Scientist: The target is a DUF6916 domain-containing protein from Alphaproteobacteria: MLLLKPEDFEAWVGKQVRVATIPHAVEVTLVEVKRANYVHDLRDPFSLFFESPLGVSLIDGNYEFDCGKGGPHVIAITQLKPQGDRRVYQAVFN

The starting minibinder has 81 residues: VSREELRELLSGRFPASEESLEAAAARGRAKVEEHRAEIEALLEELRRRVGDPNLIPIAQPFVERRDGKPYPQLRLGFMSQ

Co-folded model of the target and the binder:
């Protein structure tokens, strides 16, 4: 079992990432990999932030994202307050 | 600390069930593919009933956790042009 690290996602920042919806996949953008201050030496906590147009809305849950080293990965996201004309989602890795 | 709080904390903090989540995602993908034509037909019927050409119904496969166990789900959503 591979523990995911922020380095595993940095190459995808700024790129569109596919999420397999029906009938066609939707694309979101990975906009930021944000490291938190270390809370525990055994972990490297970080967040991924994704954006979508307002016309795409992913409810909170675990989705298969086509991004990150060794992907695809099943990533839990939470939809945050929209920013302007964009929906924003956060995935927290502790 | 309740048992539910501890389970929630550990579930959100440990990718140890990543294969379990991936297995659930694979089961969900297989179910979707098995019924893909029916799902698409239902979405097309919904599109006609909504009548707004700017709203495209989509089905969103995802995995929900209940009592620490993953369950594949399919949720209706919309995409706009």
């Amino acid at each position: 079992m591979l523990l995911l690290k922020p380095e595993d996602f940095e190459a995808w920042v700024g790129k569109q990432v596919r999420v397999a919806t029906i009938p066609h996949a939707v694309e979101v953008t990975l906009v930021e990999v944000k490291r938190a201050n270390y809370v525990h030496d055994l972990r490297d906590p970080f967040s991924l932030f994704f954006e979508s147009p307002l016309g795409v809305s992913l409810i909170d849950g675990n989705y298969e994202f086509d991004c990150g080293k060794g992907g695809p990965h099943v990533i839990a996201i939470t939809q945050l307050k929209p920013q302007g004309d964009r929906r924003v989602y956060q995935a927290v890795f502790n | 600390v309740s048992r539910e709080e501890l389970r929630e904390l550990l579930s959100g903090r440990f990718p140890a069930s990543e294969e379990s989540l991936e297995a659930a995602a694979a089961r969900g993908r297989a179910k979707v593919e098995e019924h893909r034509a029916e799902i698409e037909a239902l979405l097309e019927e919904l599109r006609r009933r909504v009548g707004d050409p700017n709203l495209i119904p989509i089905a969103q496969p995802f995995v929900e956790r209940r009592d620490g166990k993953p369950y594949p789900q399919l949720r209706l959503g919309f995409m706009s042009q």

Where do they meet?

Colleague: The binder's first strand makes backbone hydrogen bonds to target Ile22 and Asn62 and rests against Thr21, Ile59 and Tyr63. Its second helix covers the target's Ile22–Pro23 loop and reaches Asn62, Glu64 and Val74, while its second strand meets target Gly55 and Ile59. Every structure and binding verdict here comes from computation, not experiment.

Scientist: Binder Leu21, in the second helix, lies against target Asn62 and Val74. Is L21Y predicted to make the binder stick better?

Colleague: No, predicted binding is worse. The variant has no reliable placement on the target, perhaps because a rigid aromatic ring fits poorly there.

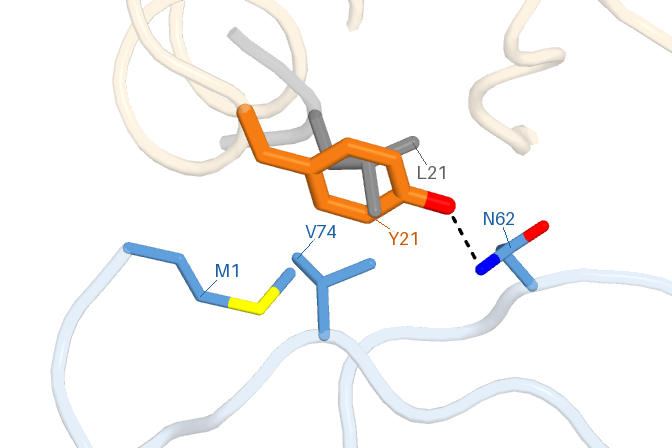
Binder change L21Y, with the old side chain in gray, the new one in orange, and target Met1, Asn62 and Val74 in blue. These views use one predicted model apiece and draw its polar contacts as dashes; the text counts only contacts that most of the models share.

Scientist: Binder Pro61, in the first strand, grazes target Ala20, Thr21, Ile22 and Tyr63. Is P61L expected to bind worse?

Colleague: No, about equally, so proline stays. Leucine only brushes target Ala20, Ile22 and Tyr63, apparently adding little useful packing.

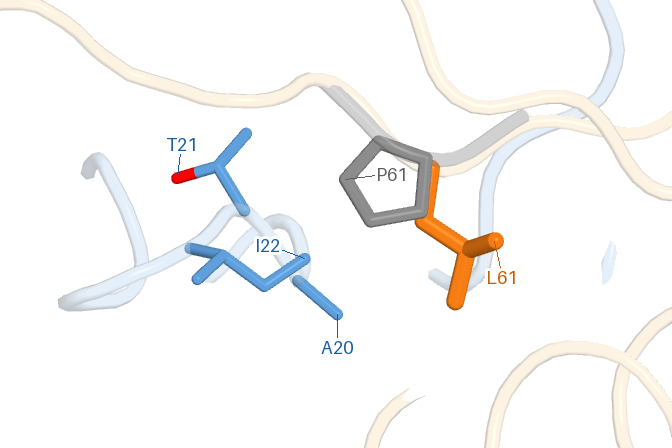
Binder change P61L beside target Ala20, Thr21 and Ile22.

Scientist: Binder Glu40, in the second helix, rests on target Pro23. What is the expected affinity change for E40K?

Colleague: A decrease, and the binding arrangement becomes uncertain. Reversing the charge may upset the local electrostatics, though a contact with uncharged proline does not explain it.

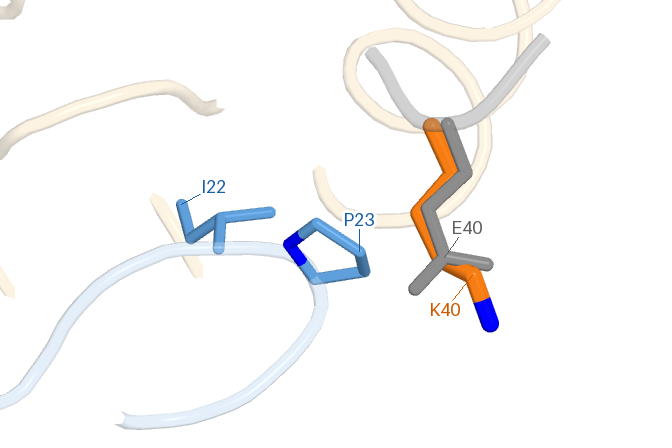
Binder change E40K near target Ile22 and Pro23.

Scientist: Binder Phe62, in the first strand, sits against target Ile59 and Tyr63. Is F62E harmful or helpful to the modelled complex?

Colleague: Harmful. No convincing docked arrangement emerges, plausibly because a charged carboxylate is costly to bury against these largely nonpolar side chains.

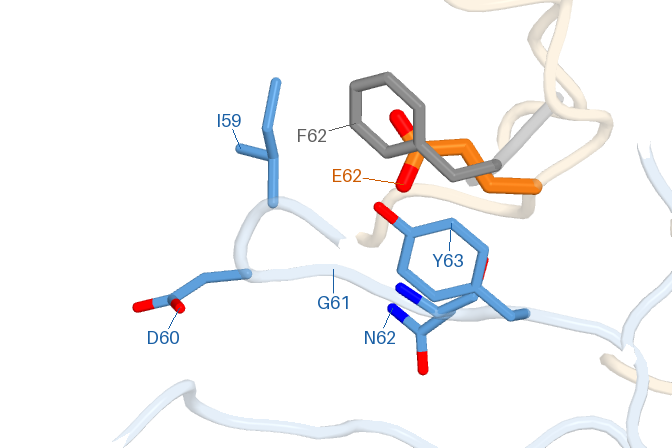
Binder change F62E beside the target stretch from Ile59 to Tyr63.

Scientist: Binder Ala16 lies in a loop, with no lasting target contact. Is A16W worth synthesizing for tighter binding?

Colleague: Probably not; predicted binding looks unchanged. Tryptophan finds no steady partner either, so the position seems too remote for extra bulk to help.

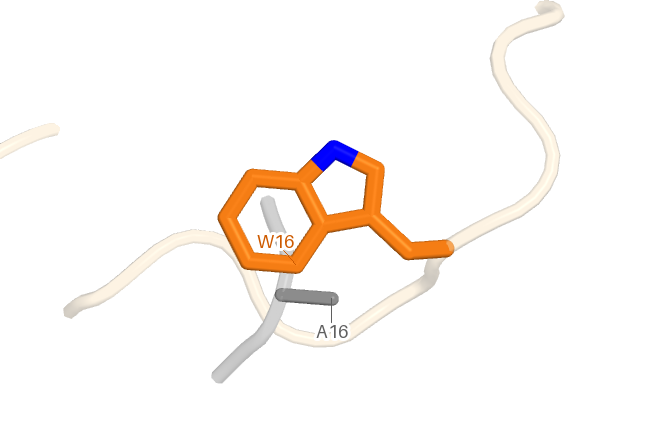
Binder change A16W, with the old binder laid onto the new pose and no target residue close enough to draw.

Scientist: Back to binder Phe62 and its contacts with target Ile59 and Tyr63. Would F62I be a stronger or weaker candidate?

Colleague: Far stronger, the predictions suggest, and it becomes the baseline. Isoleucine keeps the contact with target Tyr63. Binder Pro61 now packs against target Ala20, while binder Gln60 loses its hydrogen bond to the backbone of target Ser57. A compact, beta-branched hydrophobic residue suits a strand and may let this one settle more snugly.

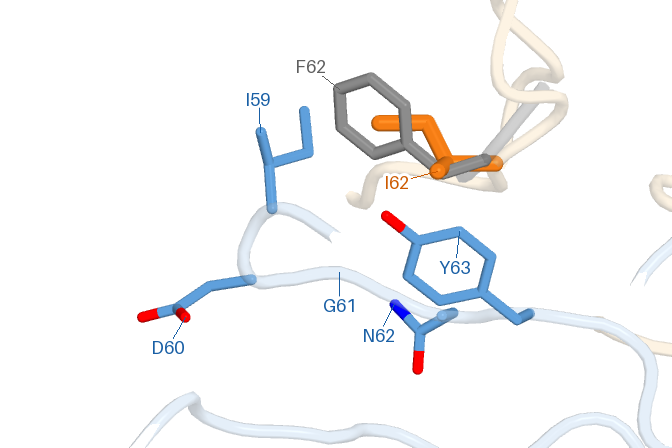
Binder change F62I with target Ile59, Asn62 and Tyr63 among the residues drawn.

Scientist: Binder Arg47, in the second helix, has no steady contact with the target. Does R47A improve predicted binding on this baseline?

Colleague: No, it makes it far worse. Alanine also stays clear of the target, and binder Arg36 gains a hydrogen bond to the backbone of target Pro23. The contacts do not explain the drop.

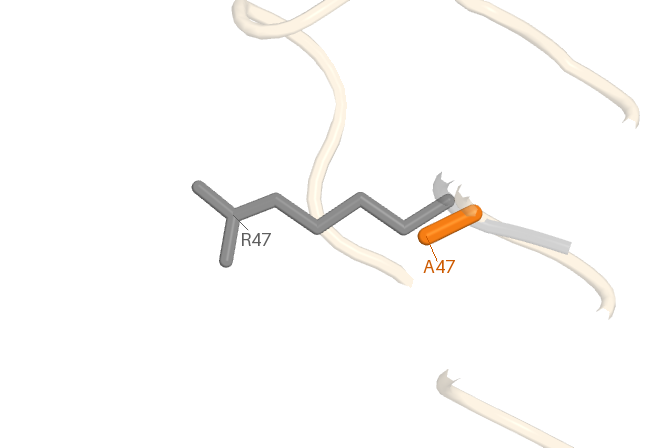
Binder change R47A, with no target residue close enough to draw.

Scientist: In the baseline, binder Gln60 on the first strand touches target Thr21 and Ile59, and hydrogen-bonds to the Ile59 backbone and to Tyr63. Is Q60L going to bind worse?

Colleague: No, it is predicted to bind better, making F62I/Q60L the baseline. Leucine nestles against target Thr21, Ile59 and Tyr63, although binder Ile58 loses touch with target Thr21. Nonpolar packing in this patch seems worth more than the glutamine's hydrogen bonds.

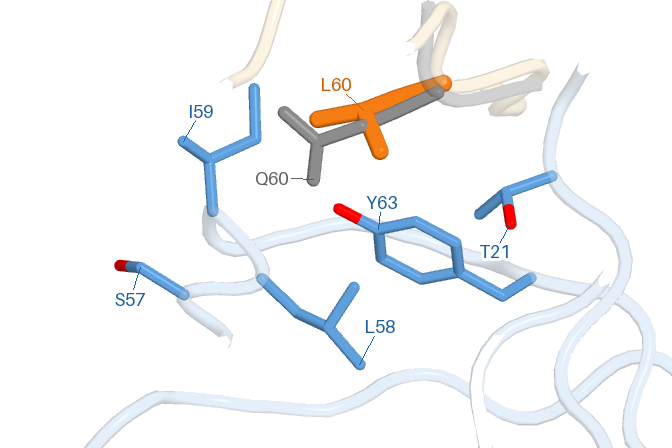
Binder change Q60L among target Thr21, Ser57, Leu58, Ile59 and Tyr63.

Scientist: Binder Val63, in the first strand, hydrogen-bonds through its backbone to target Asn62. What affinity change is expected for V63L?

Colleague: A decrease. Leucine keeps those bonds and adds packing against target Asn62, but binder Leu21 loses its contact with that residue. The longer side chain may displace its neighbour, and leucine generally favors strands less than valine does.

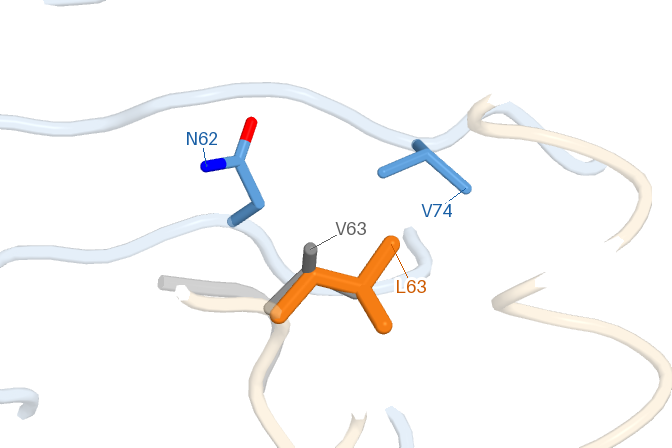
Binder change V63L beside target Asn62 and Val74.

Scientist: Binder Phe78, in the second strand, only skims target Gly55 and Ser57. Does F78Q harm or help the complex?

Colleague: It harms the predicted complex greatly, leaving no dependable binding mode. Such light contacts hardly account for that; the ring may instead support the binder's own fold.

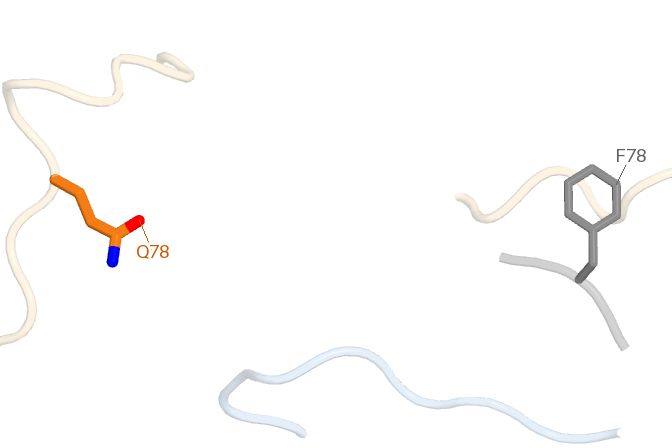
Binder change F78Q, with the variant laid onto the earlier design's pose and no target residue near enough to draw.

Scientist: Binder Glu40 still leans on target Pro23. Is E40Y worth making if I want tighter binding?

Colleague: No, it is expected to bind worse. Tyrosine reaches both target Ile22 and Pro23, so broader contact is not enough. As with lysine, losing the negative charge may be the cost.

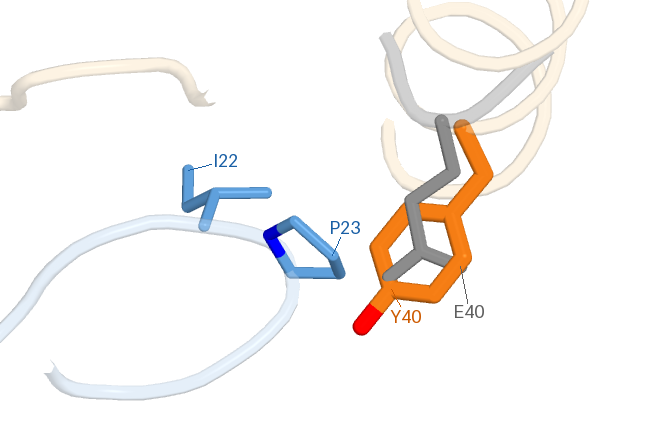
Binder change E40Y next to target Ile22 and Pro23.

Scientist: Binder Leu43, in the second helix, presses on target Ile22. Would L43Y make a stronger or weaker candidate?

Colleague: Much weaker, by the prediction, with no clear placement on the target. Binder Val32, Ile39 and Ala59 also surround target Ile22, so the cluster probably lacks room for a large ring with a polar tip.

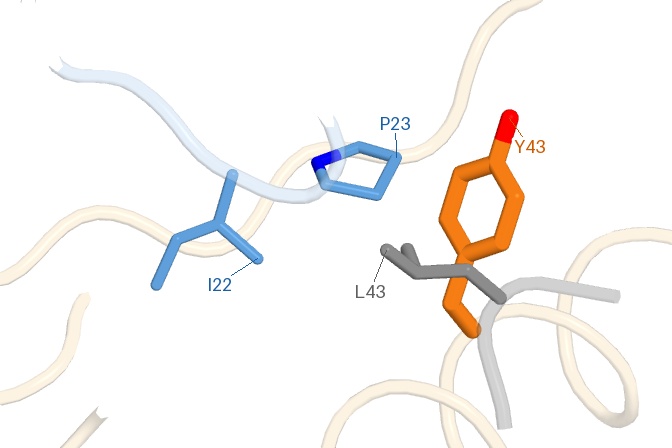
Binder change L43Y beside target Ile22 and Pro23.

Scientist: In this baseline, binder Leu21 rests against target Asn62. Does L21K make the binder stick better?

Colleague: No, predicted binding stays roughly where it was, and leucine remains. Lysine hydrogen-bonds to target Asn62 and the Val74 backbone, and both it and binder Glu22 pack against target Val74. A flexible chain seems to fit where tyrosine does not, trading contacts without a net gain.

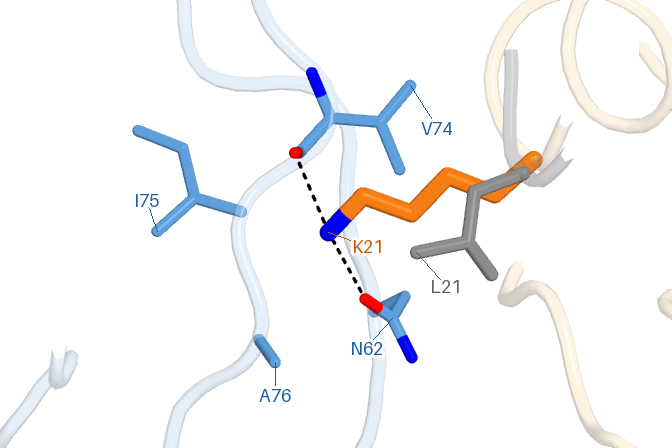
Binder change L21K with target Asn62, Val74, Ile75 and Ala76.

Scientist: Binder Arg47 still has no steady target partner. On the F62I/Q60L baseline, is R47A going to bind worse?

Colleague: No, better in this prediction, and it joins the baseline. Again alanine makes no lasting contact, and binder Arg36 gains the hydrogen bond to the target Pro23 backbone. That bond appears with both outcomes, so it cannot explain the reversal. The backgrounds differ only by Q60L, suggesting either dependence on context or variability in the prediction.

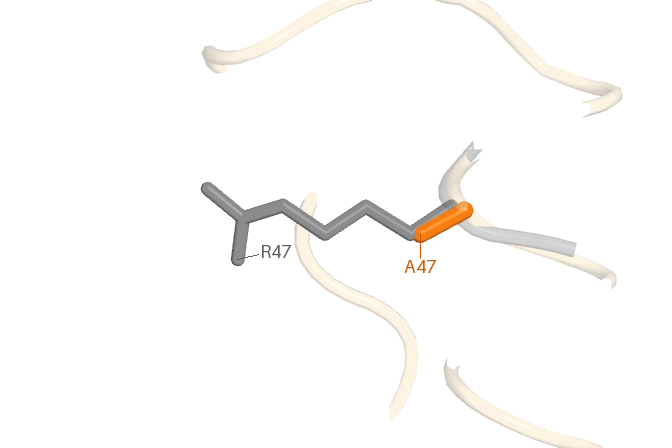
Binder change R47A, with no target residue within drawing range.

Scientist: Binder Ile62 contacts target Tyr63. What is the expected affinity change for I62T?

Colleague: A large decrease. Threonine still touches target Tyr63, while binder Leu21 loses contact with target Asn62. Threonine keeps the beta branch but is smaller and more polar, so this position appears to need nonpolar bulk as well as a suitable shape.

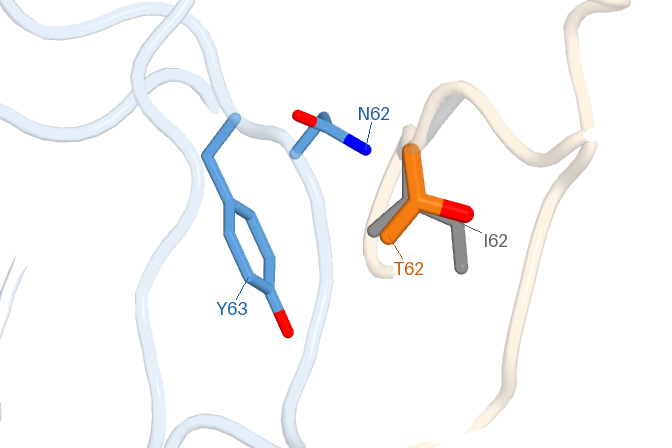
Binder change I62T beside target Asn62 and Tyr63.

Scientist: Binder Ala25, in the second helix, sits against target Glu64. Is A25H harmful or helpful?

Colleague: Very harmful to modelled binding. Histidine touches target Glu64 and Val74, but binder Ile39 and Pro61 both lose their packing against target Ile22. The larger residue may wedge the binder away from that loop.

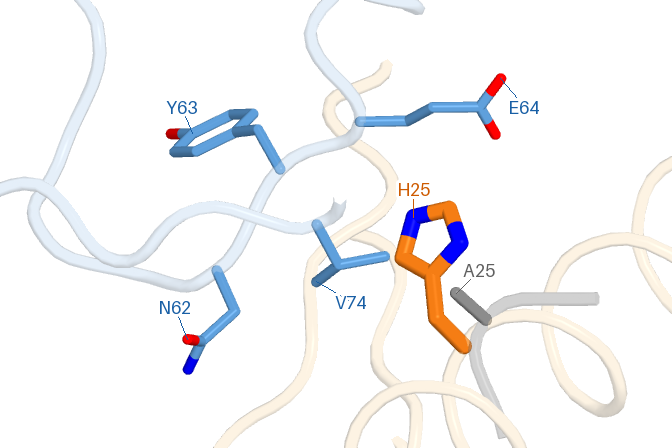
Binder change A25H with target Asn62, Tyr63, Glu64 and Val74.

Scientist: Binder Ala59, in the first strand, packs against target Ile22 and shares a backbone hydrogen bond with it. Is A59E worth synthesizing?

Colleague: No, it is predicted to bind far worse, with no trustworthy pose. Glutamate probably forces both bulk and charge into a tight nonpolar space where the backbones pair.

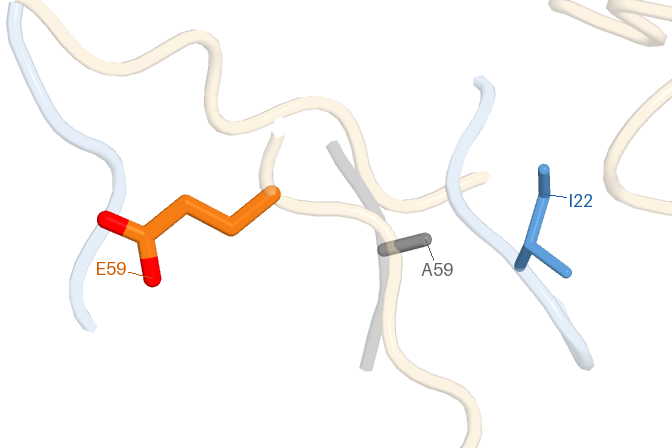
Binder change A59E near target Ile22, with the variant laid onto the earlier design's pose.

Scientist: Binder Pro57, in the first strand, just brushes target Pro23. Would P57F be a stronger or weaker candidate?

Colleague: Weaker, it seems from the prediction. Phenylalanine likewise only grazes target Pro23. Binder Met79 gains contact with target Val56, but binder Pro61 loses its packing against target Ile22, suggesting an unhelpful shift in how the strands sit.

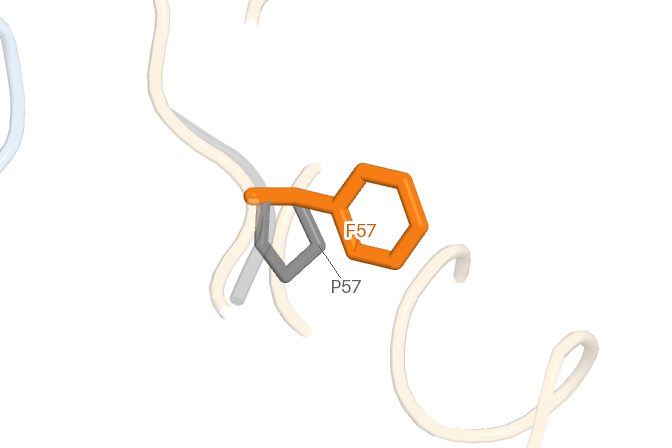
Binder change P57F, with no target residue close enough to show.

Scientist: Returning to binder Glu40, against target Pro23, does E40N improve binding?

Colleague: No, computed binding worsens. Asparagine makes only faint contact with target Ile22 and Pro23, and binder Arg36 loses its hydrogen bond to the target Pro23 backbone. Glutamate may help position that arginine, one helical turn away, which could also account for its advantage over lysine and tyrosine.

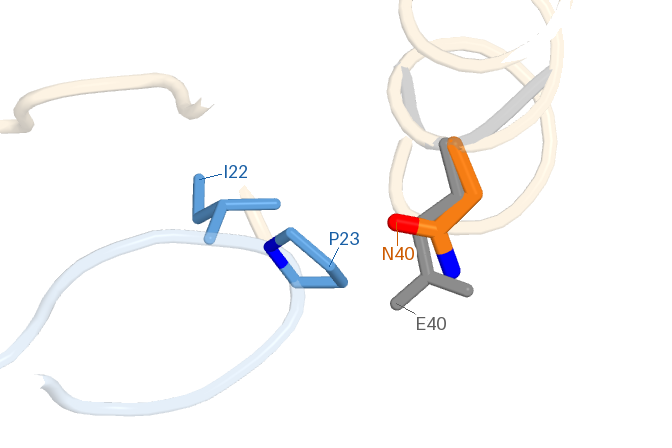
Binder change E40N beside target Ile22 and Pro23.

Scientist: Which design comes out best overall?

Colleague: R47A/Q60L/F62I, which has a confidently modelled interface and is predicted to bind far better than the start: VSREELRELLSGRFPASEESLEAAAARGRAKVEEHRAEIEALLEELARRVGDPNLIPIALPIVERRDGKPYPQLRLGFMSQ

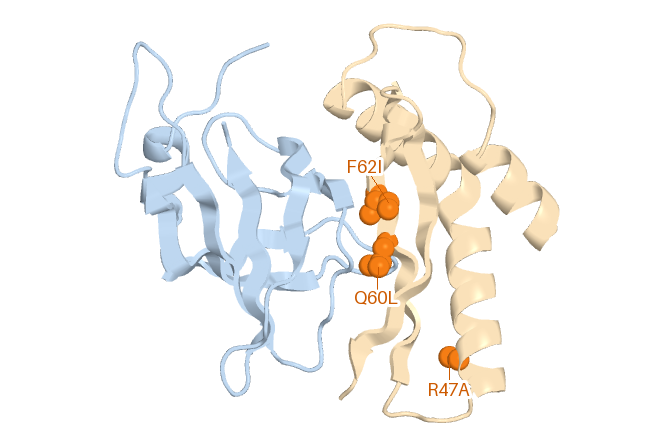
The whole final complex, with the target in pale blue, the binder in pale orange and the side chains of R47A/Q60L/F62I as orange spheres.

Scientist: So what does this target want from a binder?

Colleague: The predictions favor a strand anchored by backbone hydrogen bonds, from binder Ala59 to target Ile22 and from binder Val63 to target Asn62. Between those anchors they favor medium-sized aliphatic side chains: binder Leu60 against target Thr21, Ile59 and Tyr63, and binder Ile62 against target Tyr63.

Binder Val32, Ile39 and Leu43 form a nonpolar cradle for target Ile22, while binder Arg36 and Glu40 meet target Pro23. A salt bridge from binder Arg29 to target Glu64 persists, as do contacts from binder Arg75 to target Ile59 and from binder Ser80 to target Gly55, though no variant tests them.

On the binder, the predictions favor keeping alanine at 25 and 59, glutamate at 40 and valine at 63, along with Pro57 and Phe78 despite their light contacts. They disfavor tyrosine at 21 or 43 and polar or charged residues at 62, while position 21 accepts leucine or lysine. Alanine at 47 is favored only in the background containing Leu60. Added bulk tends to fare poorly when its new contacts come at the expense of existing packing, especially around target Ile22.